Nanobody variants against an AraC/XylS-type helix-turn-helix protein

The target is the HTH araC/xylS-type domain-containing protein from Prauserella muralis, possibly a single domain of it.

Target sequence: MSAMIGKDCGQPAVVLRAVRLMERDPRLGTEKLNALLREAGVGRAVFDDEFALYVGMAPYEYLRVLRLSQVHAELAAARPERTRPEAVARRWGFRYGTAFVRWYSQQFAELPAQTLRG

Starting nanobody (VHH), numbered sequentially along the chain: QVQLVESGGGLVQAGGSLRLSCAASERTLYPLAMGWFRQAPGKEREFVAAITRVLGTTDYADSVKGRFTISRDNNKNTISLQMNSLKPEDTAVYYCAASLIAIDKPTESNYAHWGQGTQVTVSS

A model of the two together, with the target as the first chain:
């Protein structure tokens, strides 16, 4: 059943379900996402287009945003002397390097070490 | 750092309405939730309303349910608070806040970015 455009803001049900799954599990794997799409009868290309339109970024980018938020939350709550930012990042699926630090600082306007100390 | 700019505050008679707005000034930060808190003289800052960026899930303090409506414009990183049926007890400085995790809970500590506040005064 197609979403109604213009009246309900064009929110396709499969995108909303995907967002809910991602927010509950920021490490949501491709297998679970594909299972959702198969159940809904929606092709991956259509899903990606609708997701980007509704969310404003690609599914993989949104999952990265969510995982970075988890890293931030852990660092903010952590004891600096017992915590290494690299270990926290790895727990959320990142290799600690220049790309991770760039993504993190773009999202939070601070470095991982700053979050840990502050 | 993200700067949040509130507007729309002022003086209004009891029973009247005001609409507050809050926008991120010039950053590309992607807040996952935004909301409003308020602080009356001599009282602690209290939660008013919040909305999540993507799902649009809302939460309201009991004292404002049915009178206040929060809404969002994701394309502009802007939220609004429509305040109807205002009472003198709504008099406070209203603060916009942004969270970098996907929450709509009243917990102040989950909001990392704050505006400078806008005064709302409701006269009897």
């Amino acid at each position: 059943m197609s979403a109604m455009i213009g009246k309900d803001c064009g929110q396709p049900a499969v995108v909303l379900r995907a967002v809910r799954l991602m927010e509950r599990d920021p490490r949501l794997g491709t297998e679970k996402l594909n299972a959702l799409l198969r159940e809904a009868g929606v092709g991956r290309a259509v899903f990606d287009d609708e997701f980007a339109l509704y969310v404003g970024m690609a599914p993989y980018e949104y999952l990265r945003v969510l995982r970075l938020s988890q890293v931030h939350a852990e660092l903010a709550a952590a004891r600096p002397e017992r915590t290494r930012p690299e270990a926290v990042a790895r727990r959320w699926g990142f290799r600690y390097g220049t790309a991770f630090v760039r993504w993190y600082s773009q999202q939070f306007a601070e470095l991982p070490a700053q979050t840990l100390r502050g | 750092q993200v700067q949040l700019v509130e507007s729309g505050g002022g003086l209004v008679q009891a029973g009247g309405s005001l609409r507050l707005s809050c926008a991120a000034s010039e950053r590309t930060l992607y807040p996952l939730a935004m909301g409003w808190f308020r602080q009356a003289p001599g009282k602690e800052r209290e939660f008013v309303a919040a909305i999540t960026r993507v799902l649009g899930t809302t939460d309201y303090a009991d004292s404002v349910k049915g009178r206040f409506t929060i809404s969002r414009d994701n394309n502009k990183n802007t939220i609004s608070l429509q305040m109807n049926s205002l009472k003198p007890e709504d008099t406070a400085v209203y603060y916009c806040a942004a969270s970098l995790i996907a929450i709509d809970k009243p917990t102040e500590s989950n909001y990392a970015h704050w505006g400078q506040g806008t005064q709302v005064t409701v006269s009897s």

All structures and effects described here are computed, and none rests on measurement.

1. Following L55->F and I101->L, the target is predicted to be bound worse than by the starting design, which remains the incumbent. Binder L55 in CDR2 lies against target V19 and R20, and binder I101 in CDR3 touches target S69. The variant has no reliable pose, so its contacts are unknown. The rigid ring or the shifted branch point may fit poorly.

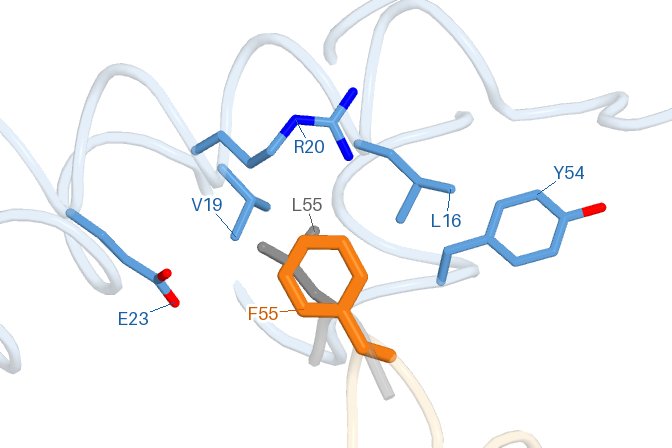
L55->F near target L16, V19, R20, E23 and Y54, with the old side chain gray, the new one orange and target residues blue. The close-ups each come from a single predicted structure, whose polar contacts are dashed; the text goes by what most predictions agree on, which may be fewer bonds.

2. The L32->M, V54->Y variant is predicted to bind far worse and is dropped. Binder L32 in CDR1 meets target V65. Binder V54 in CDR2 nestles among target V19, Y54, V55 and Y62, with a backbone hydrogen bond to target Y54. The variant cannot be placed with confidence. A tyrosine may overfill the valine's niche, though methionine could also contribute.

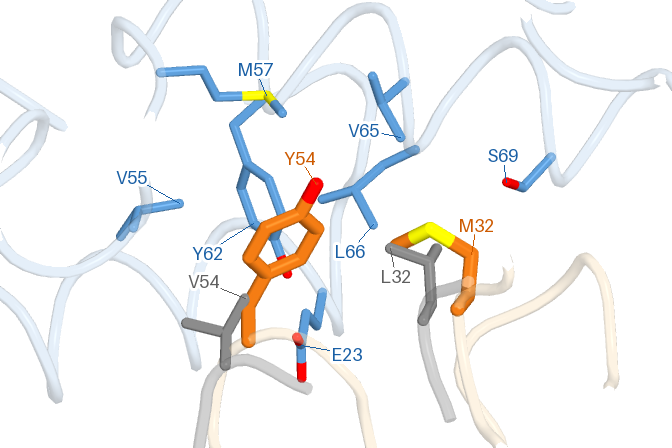
V54->Y and L32->M with target V55, M57, Y62, V65 and L66.

3. Y30->P leaves the binder's predicted hold about as it was, and the incumbent stays. Binder Y30 in CDR1 rests on target M57, whereas proline makes no lasting contact. Elsewhere, binder Q1 reaches target A109, and binder R53 hydrogen-bonds to the backbone of target V55. These gains may offset the loss, or the M57 contact may be worth little.

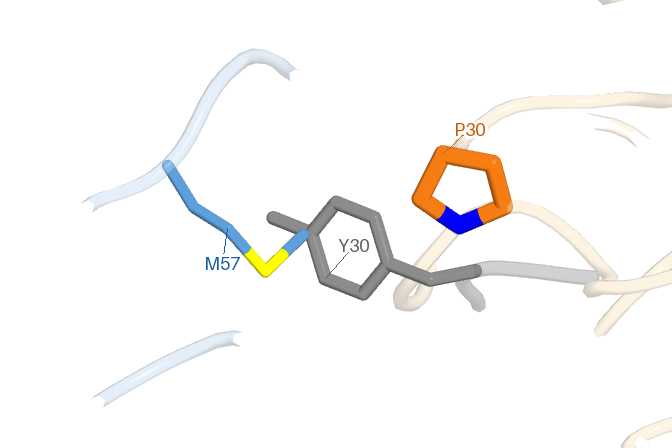
Y30->P beside target M57.

4. Under Y30->D and L32->I, the modelled interface becomes much weaker, and neither replacement is kept. These CDR1 positions face target M57 and V65 in the incumbent, while the variant finds no dependable pose. Aspartate may suit this nonpolar surface poorly, and isoleucine branches closer to the backbone than leucine, which could disturb the fit.

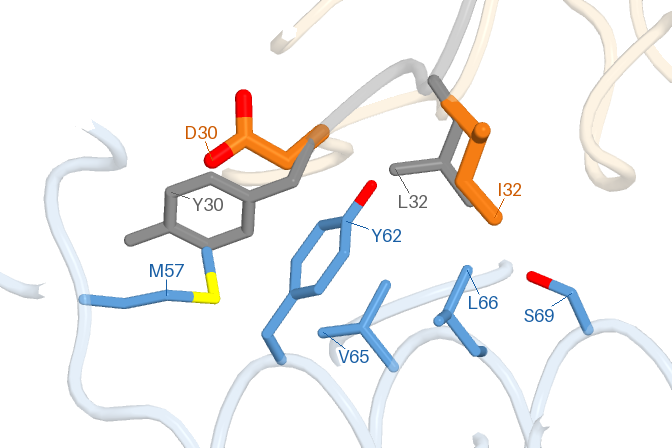
L32->I and Y30->D with target M57, Y62, V65, L66 and S69.

5. Following L29->V and V54->Y, predicted binding is far worse than the incumbent's, and the pair is discarded. Binder L29 in CDR1 only grazes target Q107, while binder V54 is closely surrounded. The variant's placement is uncertain, but a second loss involving V54->Y supports the inference that the ring is too bulky.

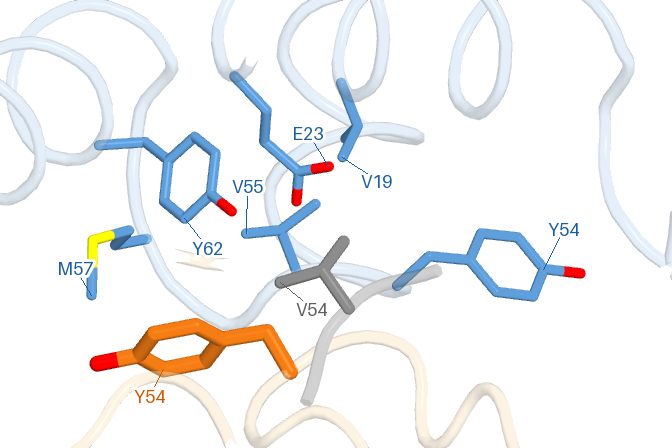
V54->Y among target V19, Y54, V55 and Y62.

6. The L32->W, V54->M variant is expected to bind far worse and is set aside. It has no trustworthy pose. Both replacements extend side chains that already touch the target, at V65 and at the niche beside Y62 respectively, so crowding at either site is plausible.

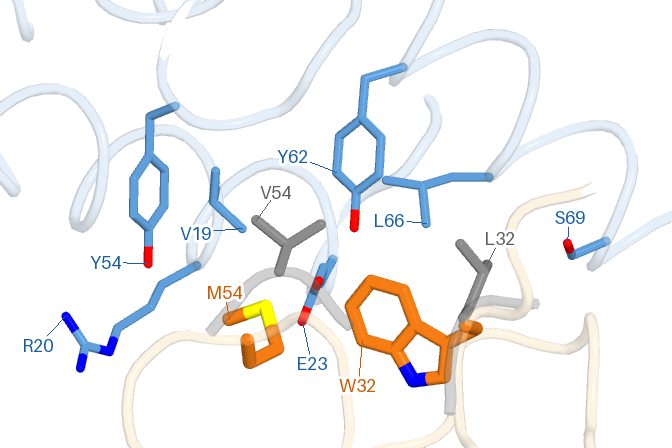
V54->M and L32->W, laid onto the earlier design's pose, near target V19, Y54, Y62 and L66.

7. L55->Y with L100->D leaves the predicted hold much looser, so the incumbent stands. Binder L100 in CDR3 leans on target F108 and makes a backbone hydrogen bond to target S69. No convincing pose emerges for the variant. Aspartate offers a charge where a nonpolar side chain met a ring, and binder position 55 again puts an aromatic group toward target V19 and R20. Either could be costly.

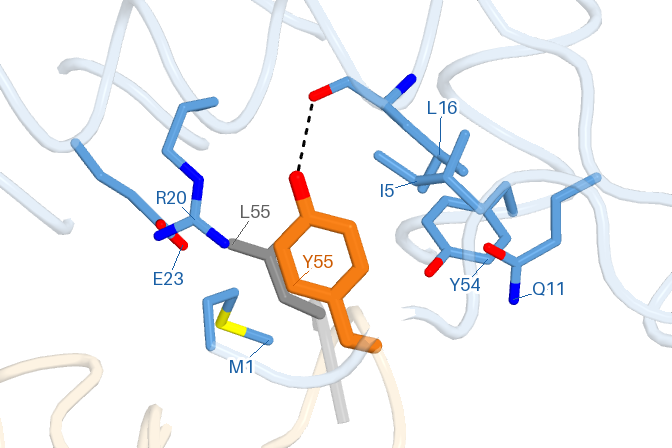
L55->Y near target L16, R20, E23 and Y54.

8. Under L29->V and L32->P, the computed interface becomes far weaker, and both are rejected. The variant does not settle into a clear pose. Proline restricts the backbone and lacks leucine's reach toward target V65, which seems a likelier cause than shortening the peripheral binder L29.

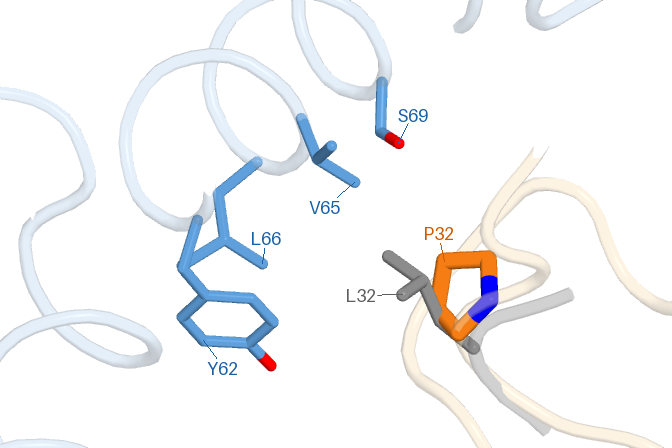
L32->P near target Y62, V65, L66 and S69.

9. Following V54->T and L100->I, the target is expected to be bound far worse, and the incumbent is unchanged. Although both replacements preserve size, the pose becomes unreliable. Threonine brings a hydroxyl toward the largely nonpolar niche at target V19 and V55, and isoleucine may meet target F108 less well. Their effects cannot be separated.

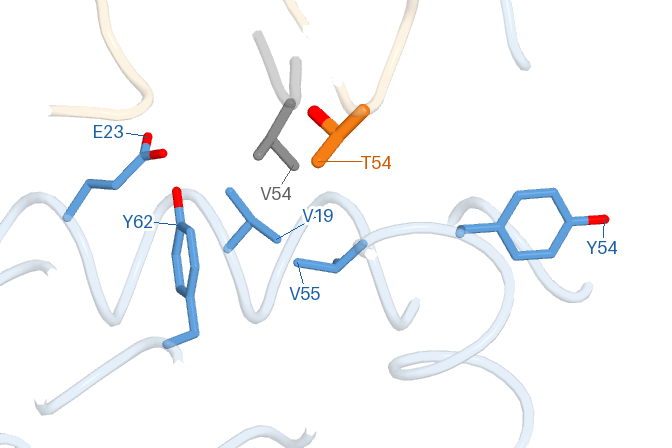
V54->T among target V19, Y54, V55 and Y62.

10. The T57->D, L100->Y variant is predicted to bind far better and becomes the incumbent. Binder T57 in CDR2 has no stable contact, but aspartate forms a salt bridge with target R20. Binder Y100 keeps the backbone hydrogen bond to target S69 and the contact with F108, and also reaches H72. Binder L55 gains target L16, while binder I101 loses target S69. Both charge pairing and a broader ring surface plausibly help, in unknown shares.

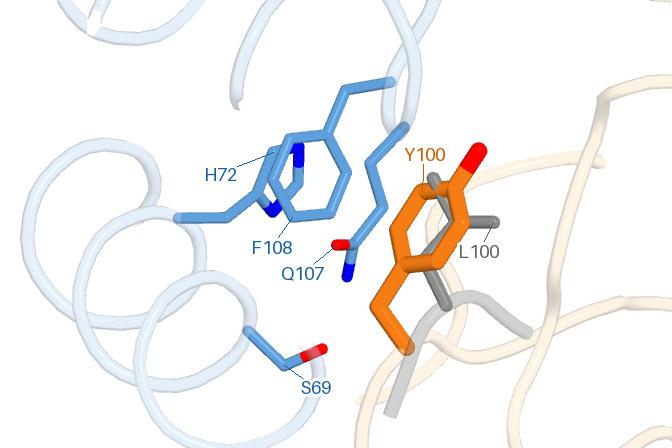
L100->Y with target S69, H72, Q107 and F108.

11. N110->L leaves the predicted hold tighter than the incumbent's and is carried forward. Neither asparagine nor leucine at this CDR3 position makes steady contact with the target, but binder I101 now touches target Q70. The benefit is presumably indirect, perhaps through the way the loop sits.

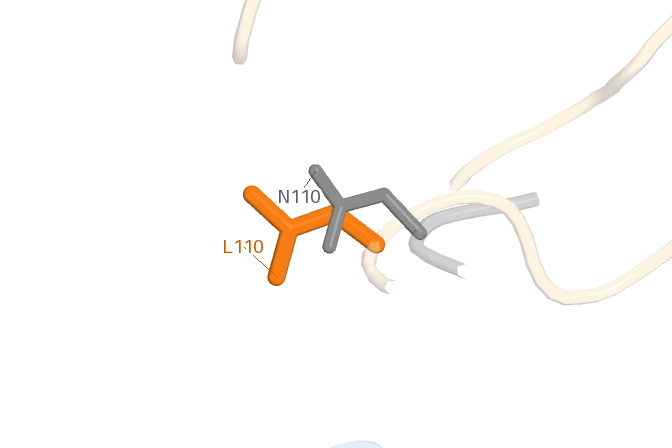
N110->L, with no target residue close enough to be drawn.

12. Under P31->I and I103->T, the modelled interface becomes much stronger, and this variant takes over as incumbent. These positions, in CDR1 and CDR3 respectively, have no lasting target contact before or after. Binder Y30, however, leaves target M57 and meets Q107. Removing the neighboring proline may let CDR1 settle differently, but the contacts do not show which replacement matters.

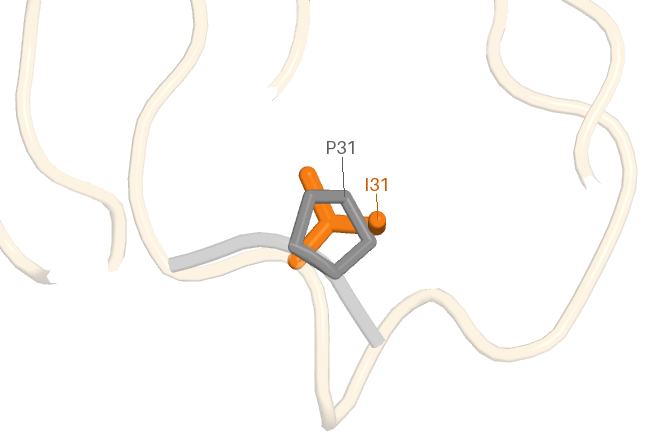
P31->I, with no target residue near enough to be shown.

13. Following R27->Y and L32->I, predicted binding is far worse than the incumbent's, and neither is kept. Binder R27 in CDR1 now lies against target A109, a contact that tyrosine loses. Binder L32 now rests on target Y62; isoleucine retains this and adds L66. The extra contact does not rescue the pair, suggesting a cost from losing arginine, from altered branching, or from both.

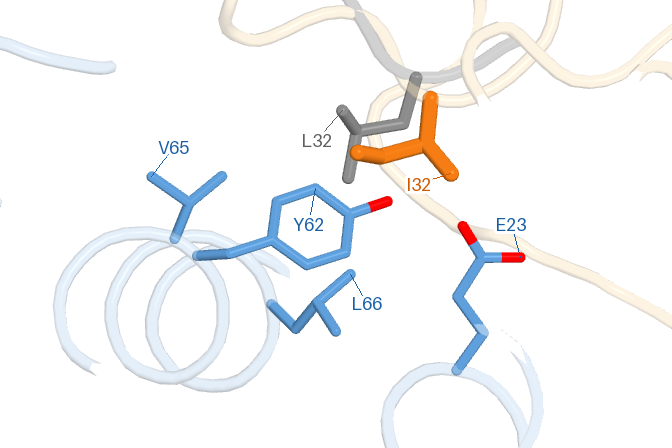
L32->I with target E23, Y62, V65 and L66.

14. The V54->G, D57->Y variant is computed to bind far worse and is dropped. No credible pose remains. Glycine has no side chain to fill the niche at target V19, Y54, V55 and Y62, and tyrosine cannot form the salt bridge with target R20. Both losses may matter.

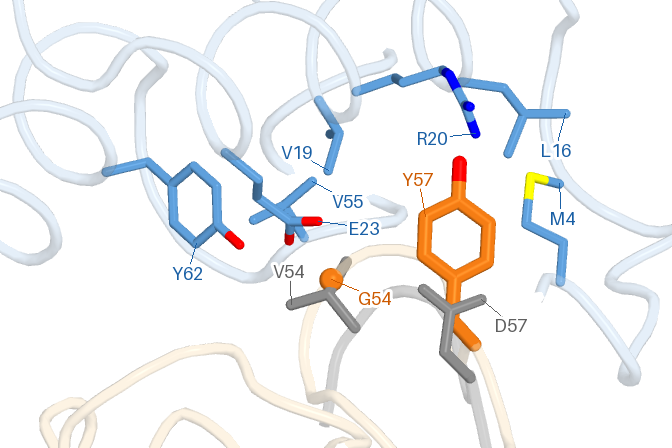
V54->G and D57->Y with target V19, R20, V55 and Y62.

15. V54->G with I101->V leaves the expected hold far looser, and the incumbent stays. Binder I101 now spans target S69, Q70 and A73, which the shorter valine might cover less well. The pose is again uncertain, this time with binder D57 retained. With the earlier variants, this suggests that binder position 54 is sensitive to both size and polarity.

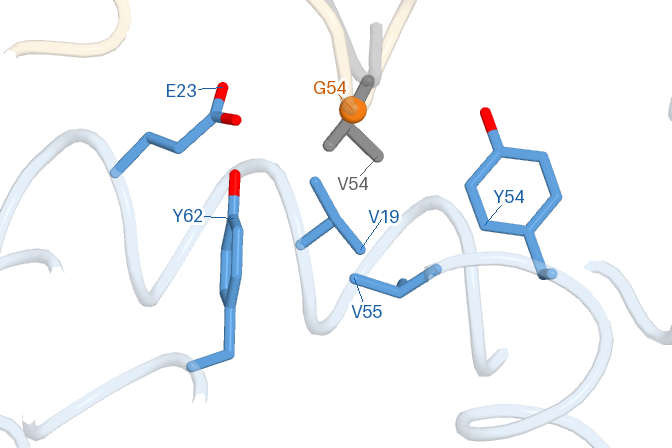
V54->G among target V19, Y54, V55 and Y62.

16. Under Y30->D and L55->S, the predicted interface becomes much weaker, and the pair is rejected. Binder Y30 touches target V65 and Q107 and hydrogen-bonds to Q106; aspartate keeps only Q107. Serine trades leucine's contacts with target L16, V19 and R20 for a hydrogen bond to E23. The pose shifts, binder L32 and V54 lose target Y62 and Y54 respectively, and binder D57 approaches the like-charged target E23. Lost nonpolar contact and repulsion probably outweigh the new bond.

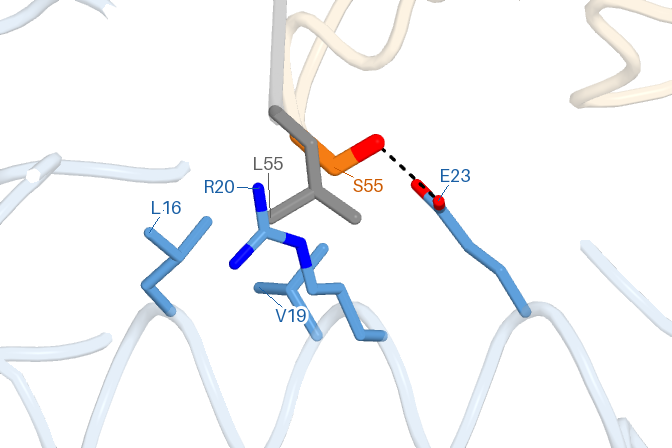
L55->S with target L16, V19, R20 and E23.

17. Following Y30->N and D57->S, the target is predicted to be bound far worse, and the incumbent is retained. Asparagine touches target Q107 and hydrogen-bonds to its backbone, but gives up V65 and Q106. Serine loses the salt bridge to target R20. Binder L29 gains target M57, apparently too little to compensate.

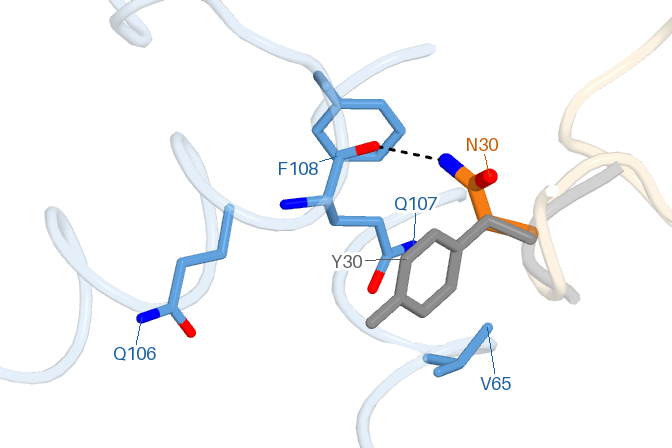
Y30->N with target V65, Q106, Q107 and F108.

The best design overall is variant 12, carrying P31->I, T57->D, L100->Y, I103->T and N110->L. It is predicted to bind far better than the start, with a confidently modelled interface.

Final sequence: QVQLVESGGGLVQAGGSLRLSCAASERTLYILAMGWFRQAPGKEREFVAAITRVLGDTDYADSVKGRFTISRDNNKNTISLQMNSLKPEDTAVYYCAASYIATDKPTESLYAHWGQGTQVTVSS

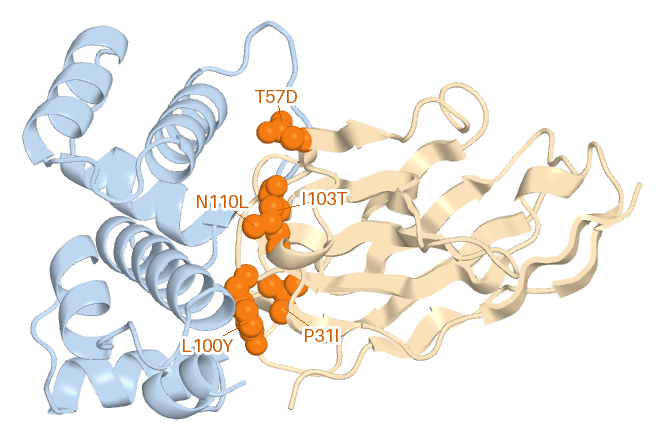
The final complex, with the target pale blue, the binder pale orange and side chains that differ from the start as orange spheres.

Against this largely helical site, the predictions favor aliphatic side chains of the right shape, flanked by rings and a complementary charge. In CDR2, they favor a compact nonpolar V54 among target V19, Y54, V55 and Y62, a leucine at 55 across target L16, V19 and R20, and an acidic D57 paired with target R20.

In CDR3, they favor an aromatic Y100 against target H72 and F108, with its backbone bonded to target S69. Binder I101 covers target S69, Q70 and A73, and the small binder A102, never varied, sits against target E23. In CDR1, they favor L32 on target Y62, R27 on target A109, and Y30 reaching target V65, Q106 and Q107, although that tyrosine is dispensable in the starting design. Binder I31, T103 and L110 are worth keeping for their apparently indirect benefit.

The predictions disfavor enlarging, removing or adding polarity to the side chain at binder position 54, replacing the leucines at 32 and 55, putting aspartate at 30 or 100, losing the charge at 57, and bringing that charge near target E23. Each of these warnings comes from paired replacements, so the cost of any one change remains an inference.